Biochemist: This site on ribosomal protein S18-alanine N-acetyltransferase, from a Solirubrobacterales bacterium, mixes greasy helical side chains with serines and positive charges. How does a 65-residue minibinder cover the former without stranding the latter away from water?

The target is: MPNSGSNETAETPKPDLPPADRSDGPPIRAITFADLPAVSALERRSFTSPWSPGMFVLEMSKAGSVSLAADEAGRITGYVVLTRFDLAWHLMNVAVAPEGRRRGLATRLIEAALARIPAGSPVTLEVRPSNVPAIALYESLGFRARGFRKGYYPDTGEDALVMWRGDPERAGVPAAVLGDPPPGKH

The starting binder is: MEEFKRKLRQIVVDIGEKLGFEPEFTREIFEDSFEVYNASPPEDARKIAEHLEEGRRKLREAAAQ

Here is the predicted structure of the unmutated complex.
């Protein structure tokens, strides 16, 4: 099960929101072209509808994107992609290899990505409502459920739970639209 | 379009050869990247091409160093 993580060696106690600049694990750095085979392999192992290698190239090419990998002595054990759409940042993708899951790597990856964007930037994501562990992780990082996207997951027919960190209104999304299950399109 | 497609293919092939990618993986990168270019607004497509060209240039510079 993929999780979200942070940068640097962790001094982490067990709080829901780990402190910034912790590191106790592999270095986290920008994804390079040399990483594409390993990143693509982990993606295919992690998701039923994996990104293509070209999708990673696209995200790496965007000025408004943060694409990071955890590099354990030349081995990619996780990655995160955070991309700006309009006035908000979107947590597009996060995956952690099995060996990285027990060390809070997903938390470290997400925290590293968040450290790369302006402080206070609103961030949103979609997650399966059935993915309780991921939701708990995102809540520990300050995300809160704000709405749904109907039929977002074609394999199960699940709606996506939409979560936000920070203020959706700073991204131009009225709070009333996201306060309850989504009301439909604007 | 055919001239741009050939140029993009060569950039991706050069990167894949320099990095030792399997030929099938390199083809997958090219085909996916070109599909995204066709579906993207022109400014996004240009940024993808520029990113790939810059990547190739950096790999060539590293080999010369």
């Amino acid at each position: 099960m993929p999780n979200s993580g942070s940068n640097e060696t962790a001094e982490t106690p067990k709080p829901d929101l780990p402190p910034a600049d912790r590191s106790d694990g592999p270095p986290i750095r920008a994804i390079t072209f040399a990483d594409l085979p390993a990143v693509s392999a982990l993606e295919r192992r992690s998701f039923t509808s994996p990104w293509s290698p070209g999708m990673f190239v696209l995200e790496m090419s965007k000025a408004g994107s943060v694409s990071l990998a955890a590099d354990e002595a030349g081995r990619i054990t996780g990655y995160v992609v955070l991309t700006r759409f309009d006035l908000a940042w979107h947590l597009m993708n996060v995956a952690v290899a099995p060996e990285g899951r027990r060390r809070g790597l997903a938390t470290r990856l997400i925290e590293a990505a968040l450290a790369r964007i302006p402080a206070g930037s609103p961030v949103t994501l979609e997650v399966r409502p059935s993915n309780v562990p991921a939701i708990a992780l995102y809540e520990s990082l300050g995300f809160r459920a704000r709405g749904f996207r109907k039929g977002y997951y074609p394999d199960t027919g699940e709606d996506a739970l939409v979560m936000w960190r920070g203020d959706p209104e700073r991204a131009g999304v009225p709070a009333a639209v996201l306060g309850d299950p989504p009301p439909g399109k604007h | 379009m055919e001239e741009f497609k050939r140029k993009l293919r060569q950039i991706v092939v050069d990167i894949g050869e320099k990095l030792g990618f399997e030929p099938e993986f390199t083809r997958e990168i090219f085909e996916d990247s070109f599909e995204v270019y066709n579906a993207s607004p022109p400014e996004d497509a240009r940024k993808i091409a520029e990113h790939l060209e810059e990547g190739r240039r950096k790999l060539r510079e590293a080999a010369a160093q």

Structural biologist: Everything I say about structures and binding outcomes comes from computation, not measurement. Each mutant is compared with the baseline, the best design so far.

Biochemist: Does D32K undermine what the starting binder does well?

Structural biologist: Yes, predicted binding falls sharply. Asp32, in binder helix 2, rests against target Ser52 and Gly54. Lysine adds length and reverses the charge, but the mutant cannot be placed reliably, so the cause is uncertain.

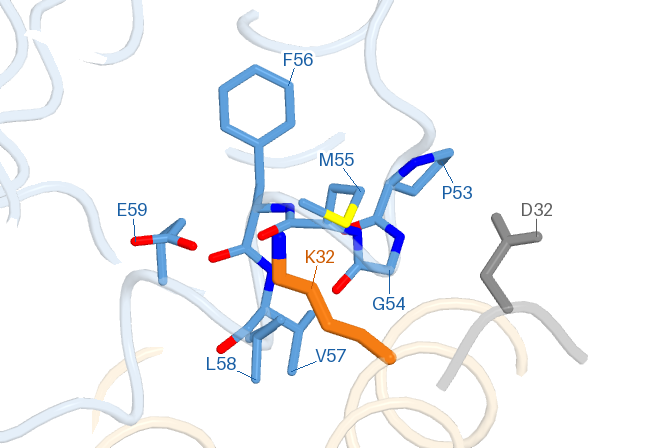
D32K overlaid on the earlier pose near target Pro53 to Glu59, with the old side chain gray, the new orange and target residues blue. These views use one predicted model apiece and draw its polar contacts as dashes; the text goes by what most predictions agree on, which may be fewer bonds.

Biochemist: Does F25N enhance binding?

Structural biologist: No, it greatly reduces predicted binding. Phe25, in binder helix 2, covers target Leu36, Pro37, Ser40 and Pro53. No trustworthy pose emerges with asparagine, which is probably too small and polar for that patch.

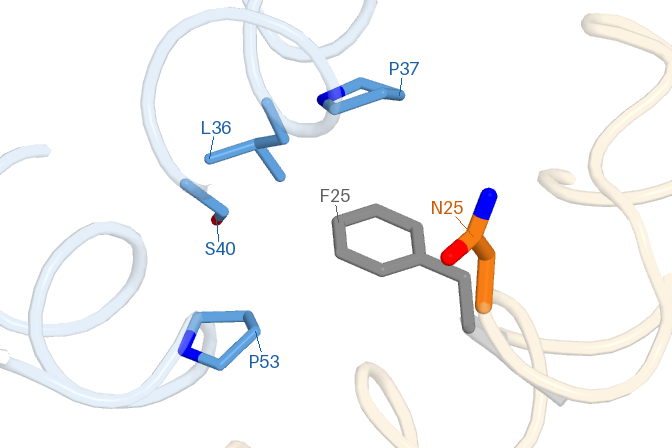
F25N overlaid on the earlier pose beside target Leu36, Pro37, Ser40 and Pro53.

Biochemist: Does I29L help or hurt?

Structural biologist: It helps greatly in the prediction and becomes the baseline. In binder helix 2, Ile29 only grazes target Leu36, Pro53 and Val57, whereas leucine settles against the first two. Branching farther from the backbone may improve the fit, and it generally suits helices.

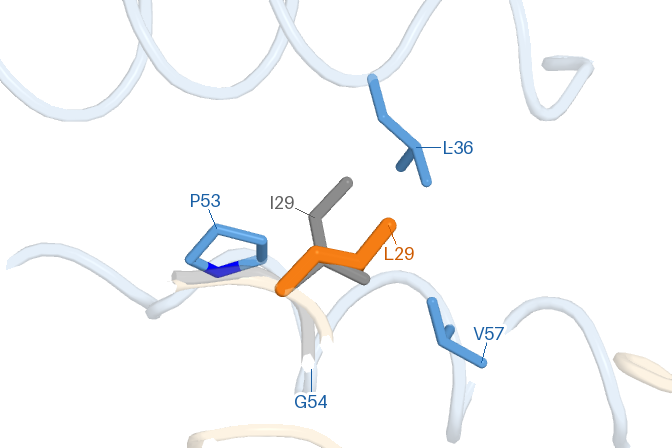
I29L, with the old binder overlaid on the new pose, near target Leu36, Pro53 and Val57.

Biochemist: Does S40N+E50K undermine that baseline?

Structural biologist: Yes, modelled binding drops steeply. Binder loop residue 40 skims target Leu58 either way, and position 50, in helix 3, has no lasting contact. The contacts don't explain the loss, and neither replacement can be singled out.

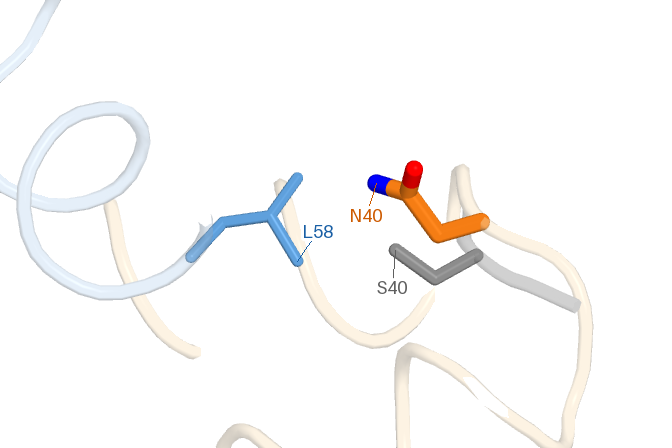
S40N beside target Leu58.

Biochemist: Does Y37I+D44Q enhance binding?

Structural biologist: Yes, predicted binding improves, and both are carried forward. In binder helix 3, Asp44 brushes target Leu58 and Lys62; the longer glutamine lies against both and hydrogen-bonds to target Ser61. Binder position 37, in helix 2, makes no steady contact before or after, but could contribute indirectly.

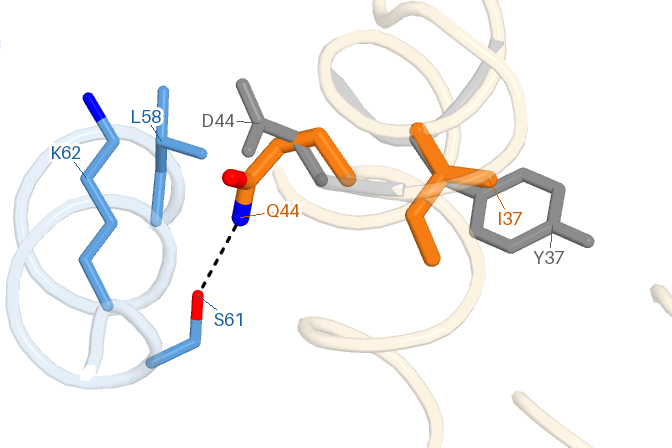
Y37I+D44Q with target Leu58, Ser61 and Lys62.

Biochemist: Does D32L help or hurt?

Structural biologist: It hurts badly in the model. The binder's leucine keeps aspartate's contact with target Ser52 and adds Pro53, so more contact isn't necessarily better. A bulky nonpolar group may sit poorly beside the hydroxyl and backbone there.

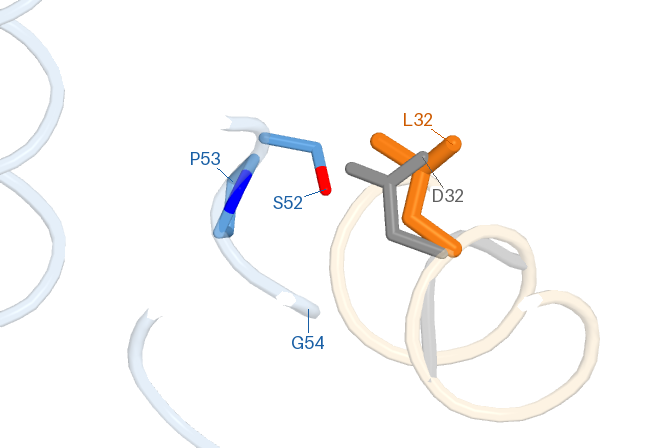
D32L beside target Ser52, Pro53 and Gly54.

Biochemist: Does L19I+D32K undermine the baseline?

Structural biologist: Yes, the predicted loss is large. Position 19, in binder helix 1, leaves target Phe33 and Ala34, and position 32 leaves target Ser52. The binder shifts, and its Phe25 loses target Ser40. D32K is already damaging alone in the starting design, so isoleucine's share is unclear.

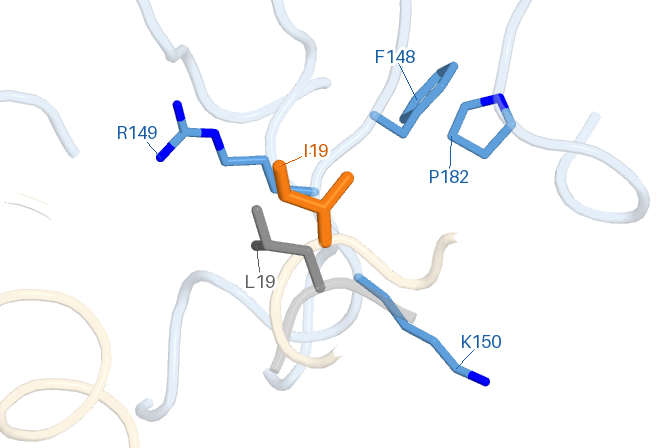
L19I, with the old binder overlaid on the new pose, near target Phe148, Arg149, Lys150 and Pro182.

Biochemist: Does K47M enhance binding?

Structural biologist: No, computed binding is much weaker. Lys47, in binder helix 3, grazes target Ser61, and methionine adds only glancing contacts with Lys62 and Ala63. Meanwhile binder Gln44 loses its hydrogen bond and Phe25 loses target Ser40, suggesting a disturbance across the interface.

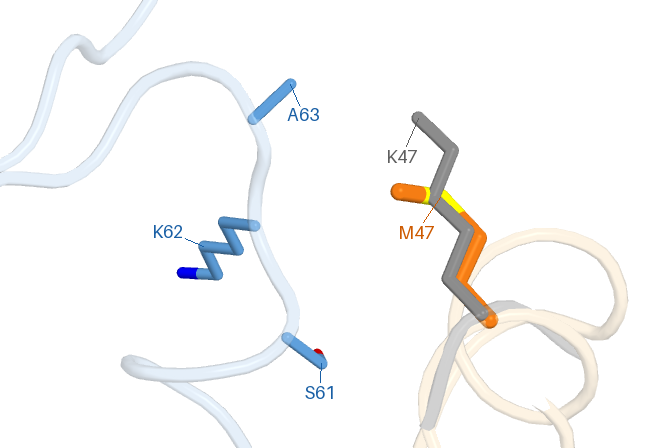
K47M near target Ser61, Lys62 and Ala63.

Biochemist: And K47L, does it help or hurt?

Structural biologist: It hurts predicted binding, though less than methionine. Leucine, like lysine, just brushes target Ser61, so the contacts offer no explanation. Both nonpolar replacements remove a charge that may suit this peripheral position.

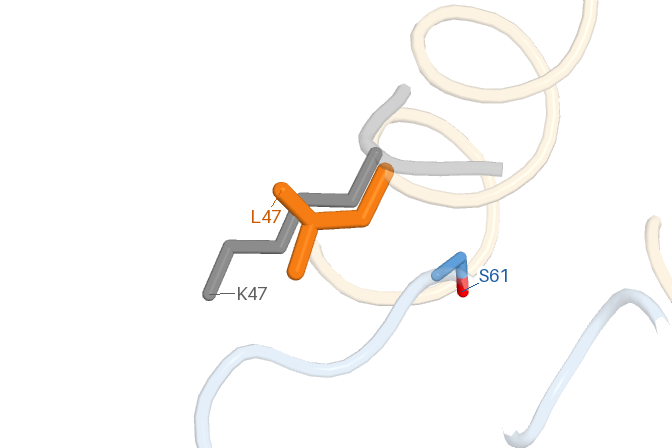
K47L beside target Ser61.

Biochemist: Does F25T+Q44Y undermine the existing fit?

Structural biologist: Yes, severely, and the prediction yields no dependable pose. The binder gives up both its ring over target Leu36, Pro37, Ser40 and Pro53 and its amide bonded to target Ser61. Losing the ring echoes F25N, but either replacement could contribute.

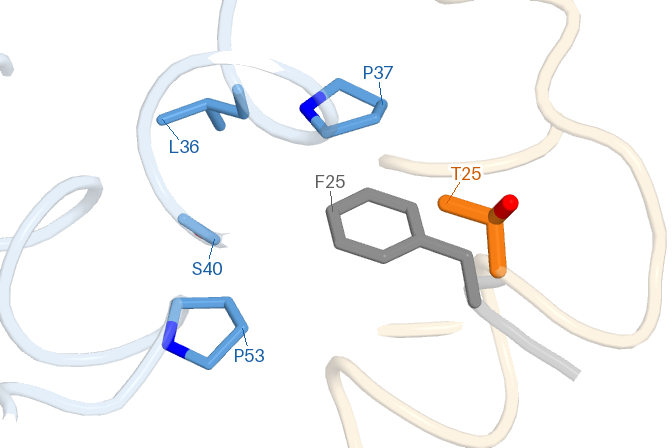
F25T with target Leu36, Pro37, Ser40 and Pro53.

Biochemist: Does F21L+E28D enhance binding?

Structural biologist: No, expected binding is far weaker. Phe21, in a binder loop, covers target Ala34 and Pro37, while leucine keeps only Pro37. Glu28, in binder helix 2, forms a salt bridge with target Arg44 and leans on Pro53; aspartate, one carbon shorter, holds neither. Binder Phe25 also loses target Ser40. Reach plausibly matters at both positions, though their effects aren't separated.

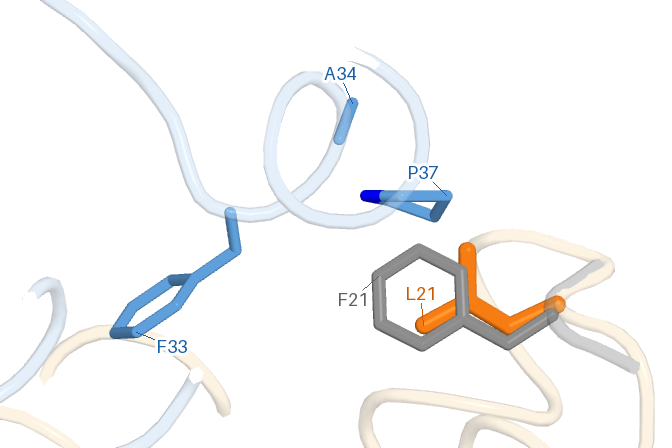
F21L near target Phe33, Ala34 and Pro37.

Biochemist: Does L19R help or hurt?

Structural biologist: It hurts greatly, leaving no reliable predicted pose. Binder Leu19 lies against target Phe33 and Ala34, nonpolar partners that probably cannot compensate for burying arginine's charge.

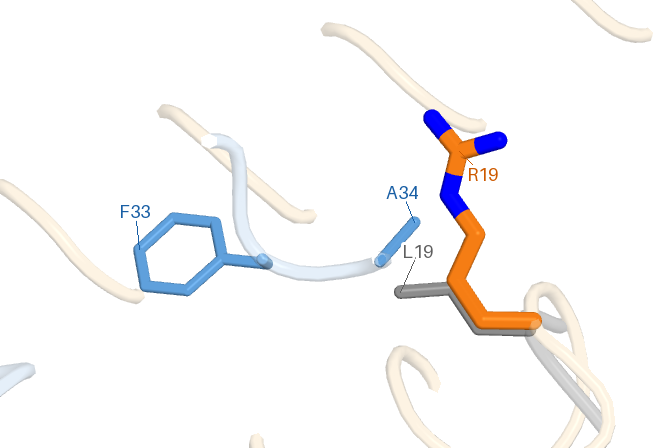
L19R beside target Phe33 and Ala34.

Biochemist: Does D32S undermine what the baseline does well?

Structural biologist: No, it builds on it, improving predicted binding, and is carried forward. Where aspartate rests against target Ser52, serine hydrogen-bonds to the backbone of target Gly54, and binder Val36 gains contact with target Met55. Given the lysine and leucine results, this spot seems to favor a small polar group that permits close approach.

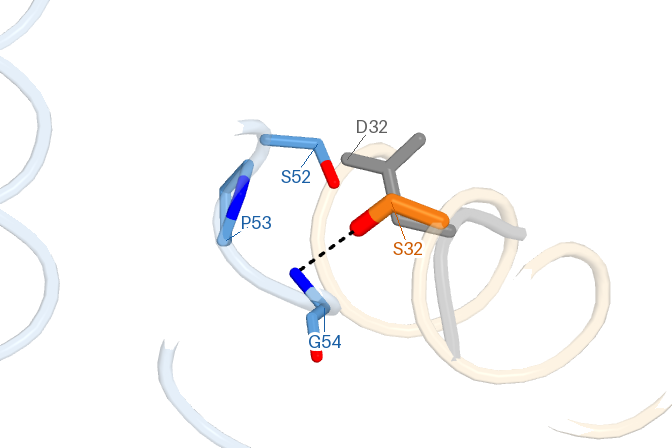
D32S beside target Ser52, Pro53 and Gly54.

Biochemist: Does H51F enhance binding?

Structural biologist: No, modelled binding is essentially unaltered, so histidine stays. His51, in binder helix 3, already meets target Phe33, Met60 and Ser61. Phenylalanine keeps those and adds Val57, but apparently either ring covers this surface adequately.

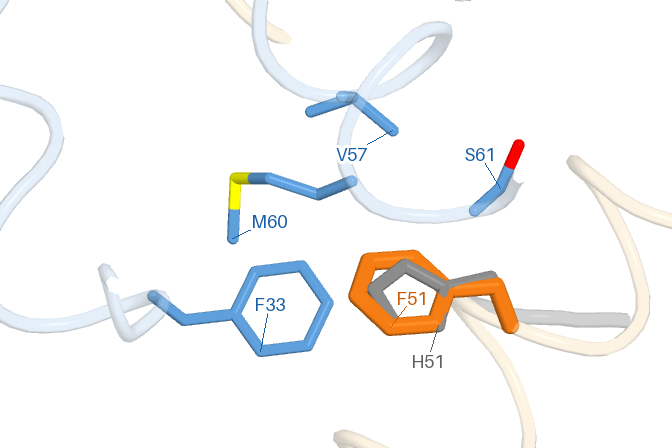
H51F among target Phe33, Val57, Met60 and Ser61.

Biochemist: Does Q44D+I48M help or hurt?

Structural biologist: Neither, by prediction, so the baseline stands. Aspartate loses the hydrogen bond to target Ser61 and only skims Leu58 and Lys62. Nearby in binder helix 3, Ile48 contacts target Leu58, whereas methionine also reaches Gly54 and Val57. A gain may be offsetting a loss.

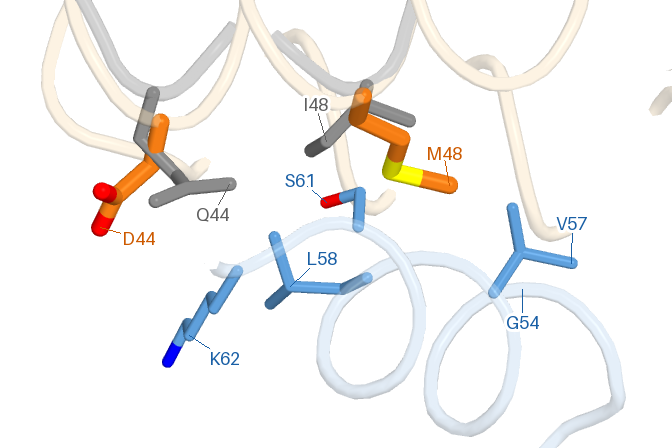
Q44D+I48M with target Gly54, Val57, Leu58, Ser61 and Lys62.

Biochemist: Does F21W+Q44Y undermine the baseline?

Structural biologist: Yes, predicted binding weakens. Tryptophan keeps target Pro37 but trades Ala34 for Phe33. Tyrosine keeps target Lys62 but loses Leu58 and the Ser61 hydrogen bond, and binder Phe25 loses target Ser40. Either larger side chain may fit awkwardly.

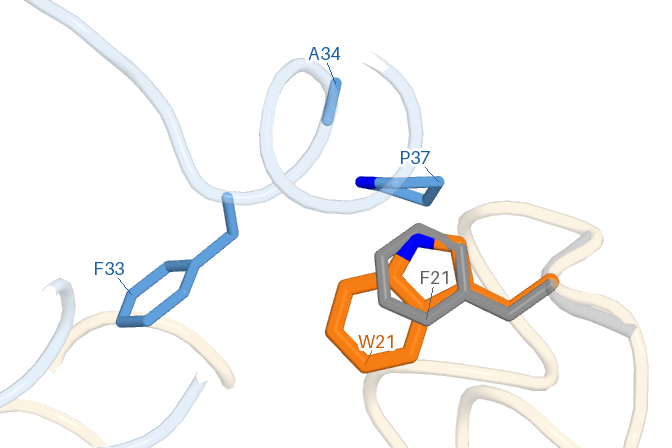
F21W near target Phe33, Ala34 and Pro37.

Biochemist: Which design ranks highest overall?

Structural biologist: The one carrying I29L+D32S+Y37I+D44Q. It is predicted to bind far better than the start, with a confidently modelled interface.

Its sequence is: MEEFKRKLRQIVVDIGEKLGFEPEFTRELFESSFEVINASPPEQARKIAEHLEEGRRKLREAAAQ

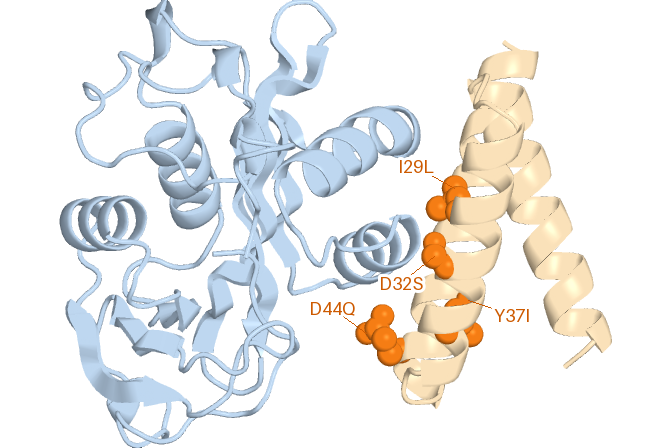
The final complex, with the target pale blue, the binder pale orange and side chains that differ from the start as orange spheres.

Biochemist: So what does this target want from a binder?

Structural biologist: The predictions favor a nonpolar core. Binder Leu19 and Phe21 cover target Phe33, Ala34 and Pro37, while binder Phe25 and Leu29 meet target Leu36 and Pro53. Binder Val36, Ile48 and Leu52 extend that cover toward target Val57 and Leu58, alongside a histidine or phenylalanine ring at binder position 51.

Around that core, they favor polar side chains of suitable length: binder Glu28 reaching target Arg44, a small Ser32 against the target's Gly54 backbone, and Gln44 reaching target Ser61. The support for binder positions 21, 28 and 44 comes only from paired replacements.

On the binder, they disfavor arginine at 19, small polar residues at 25, lysine or leucine at 32, and nonpolar substitutes for Lys47.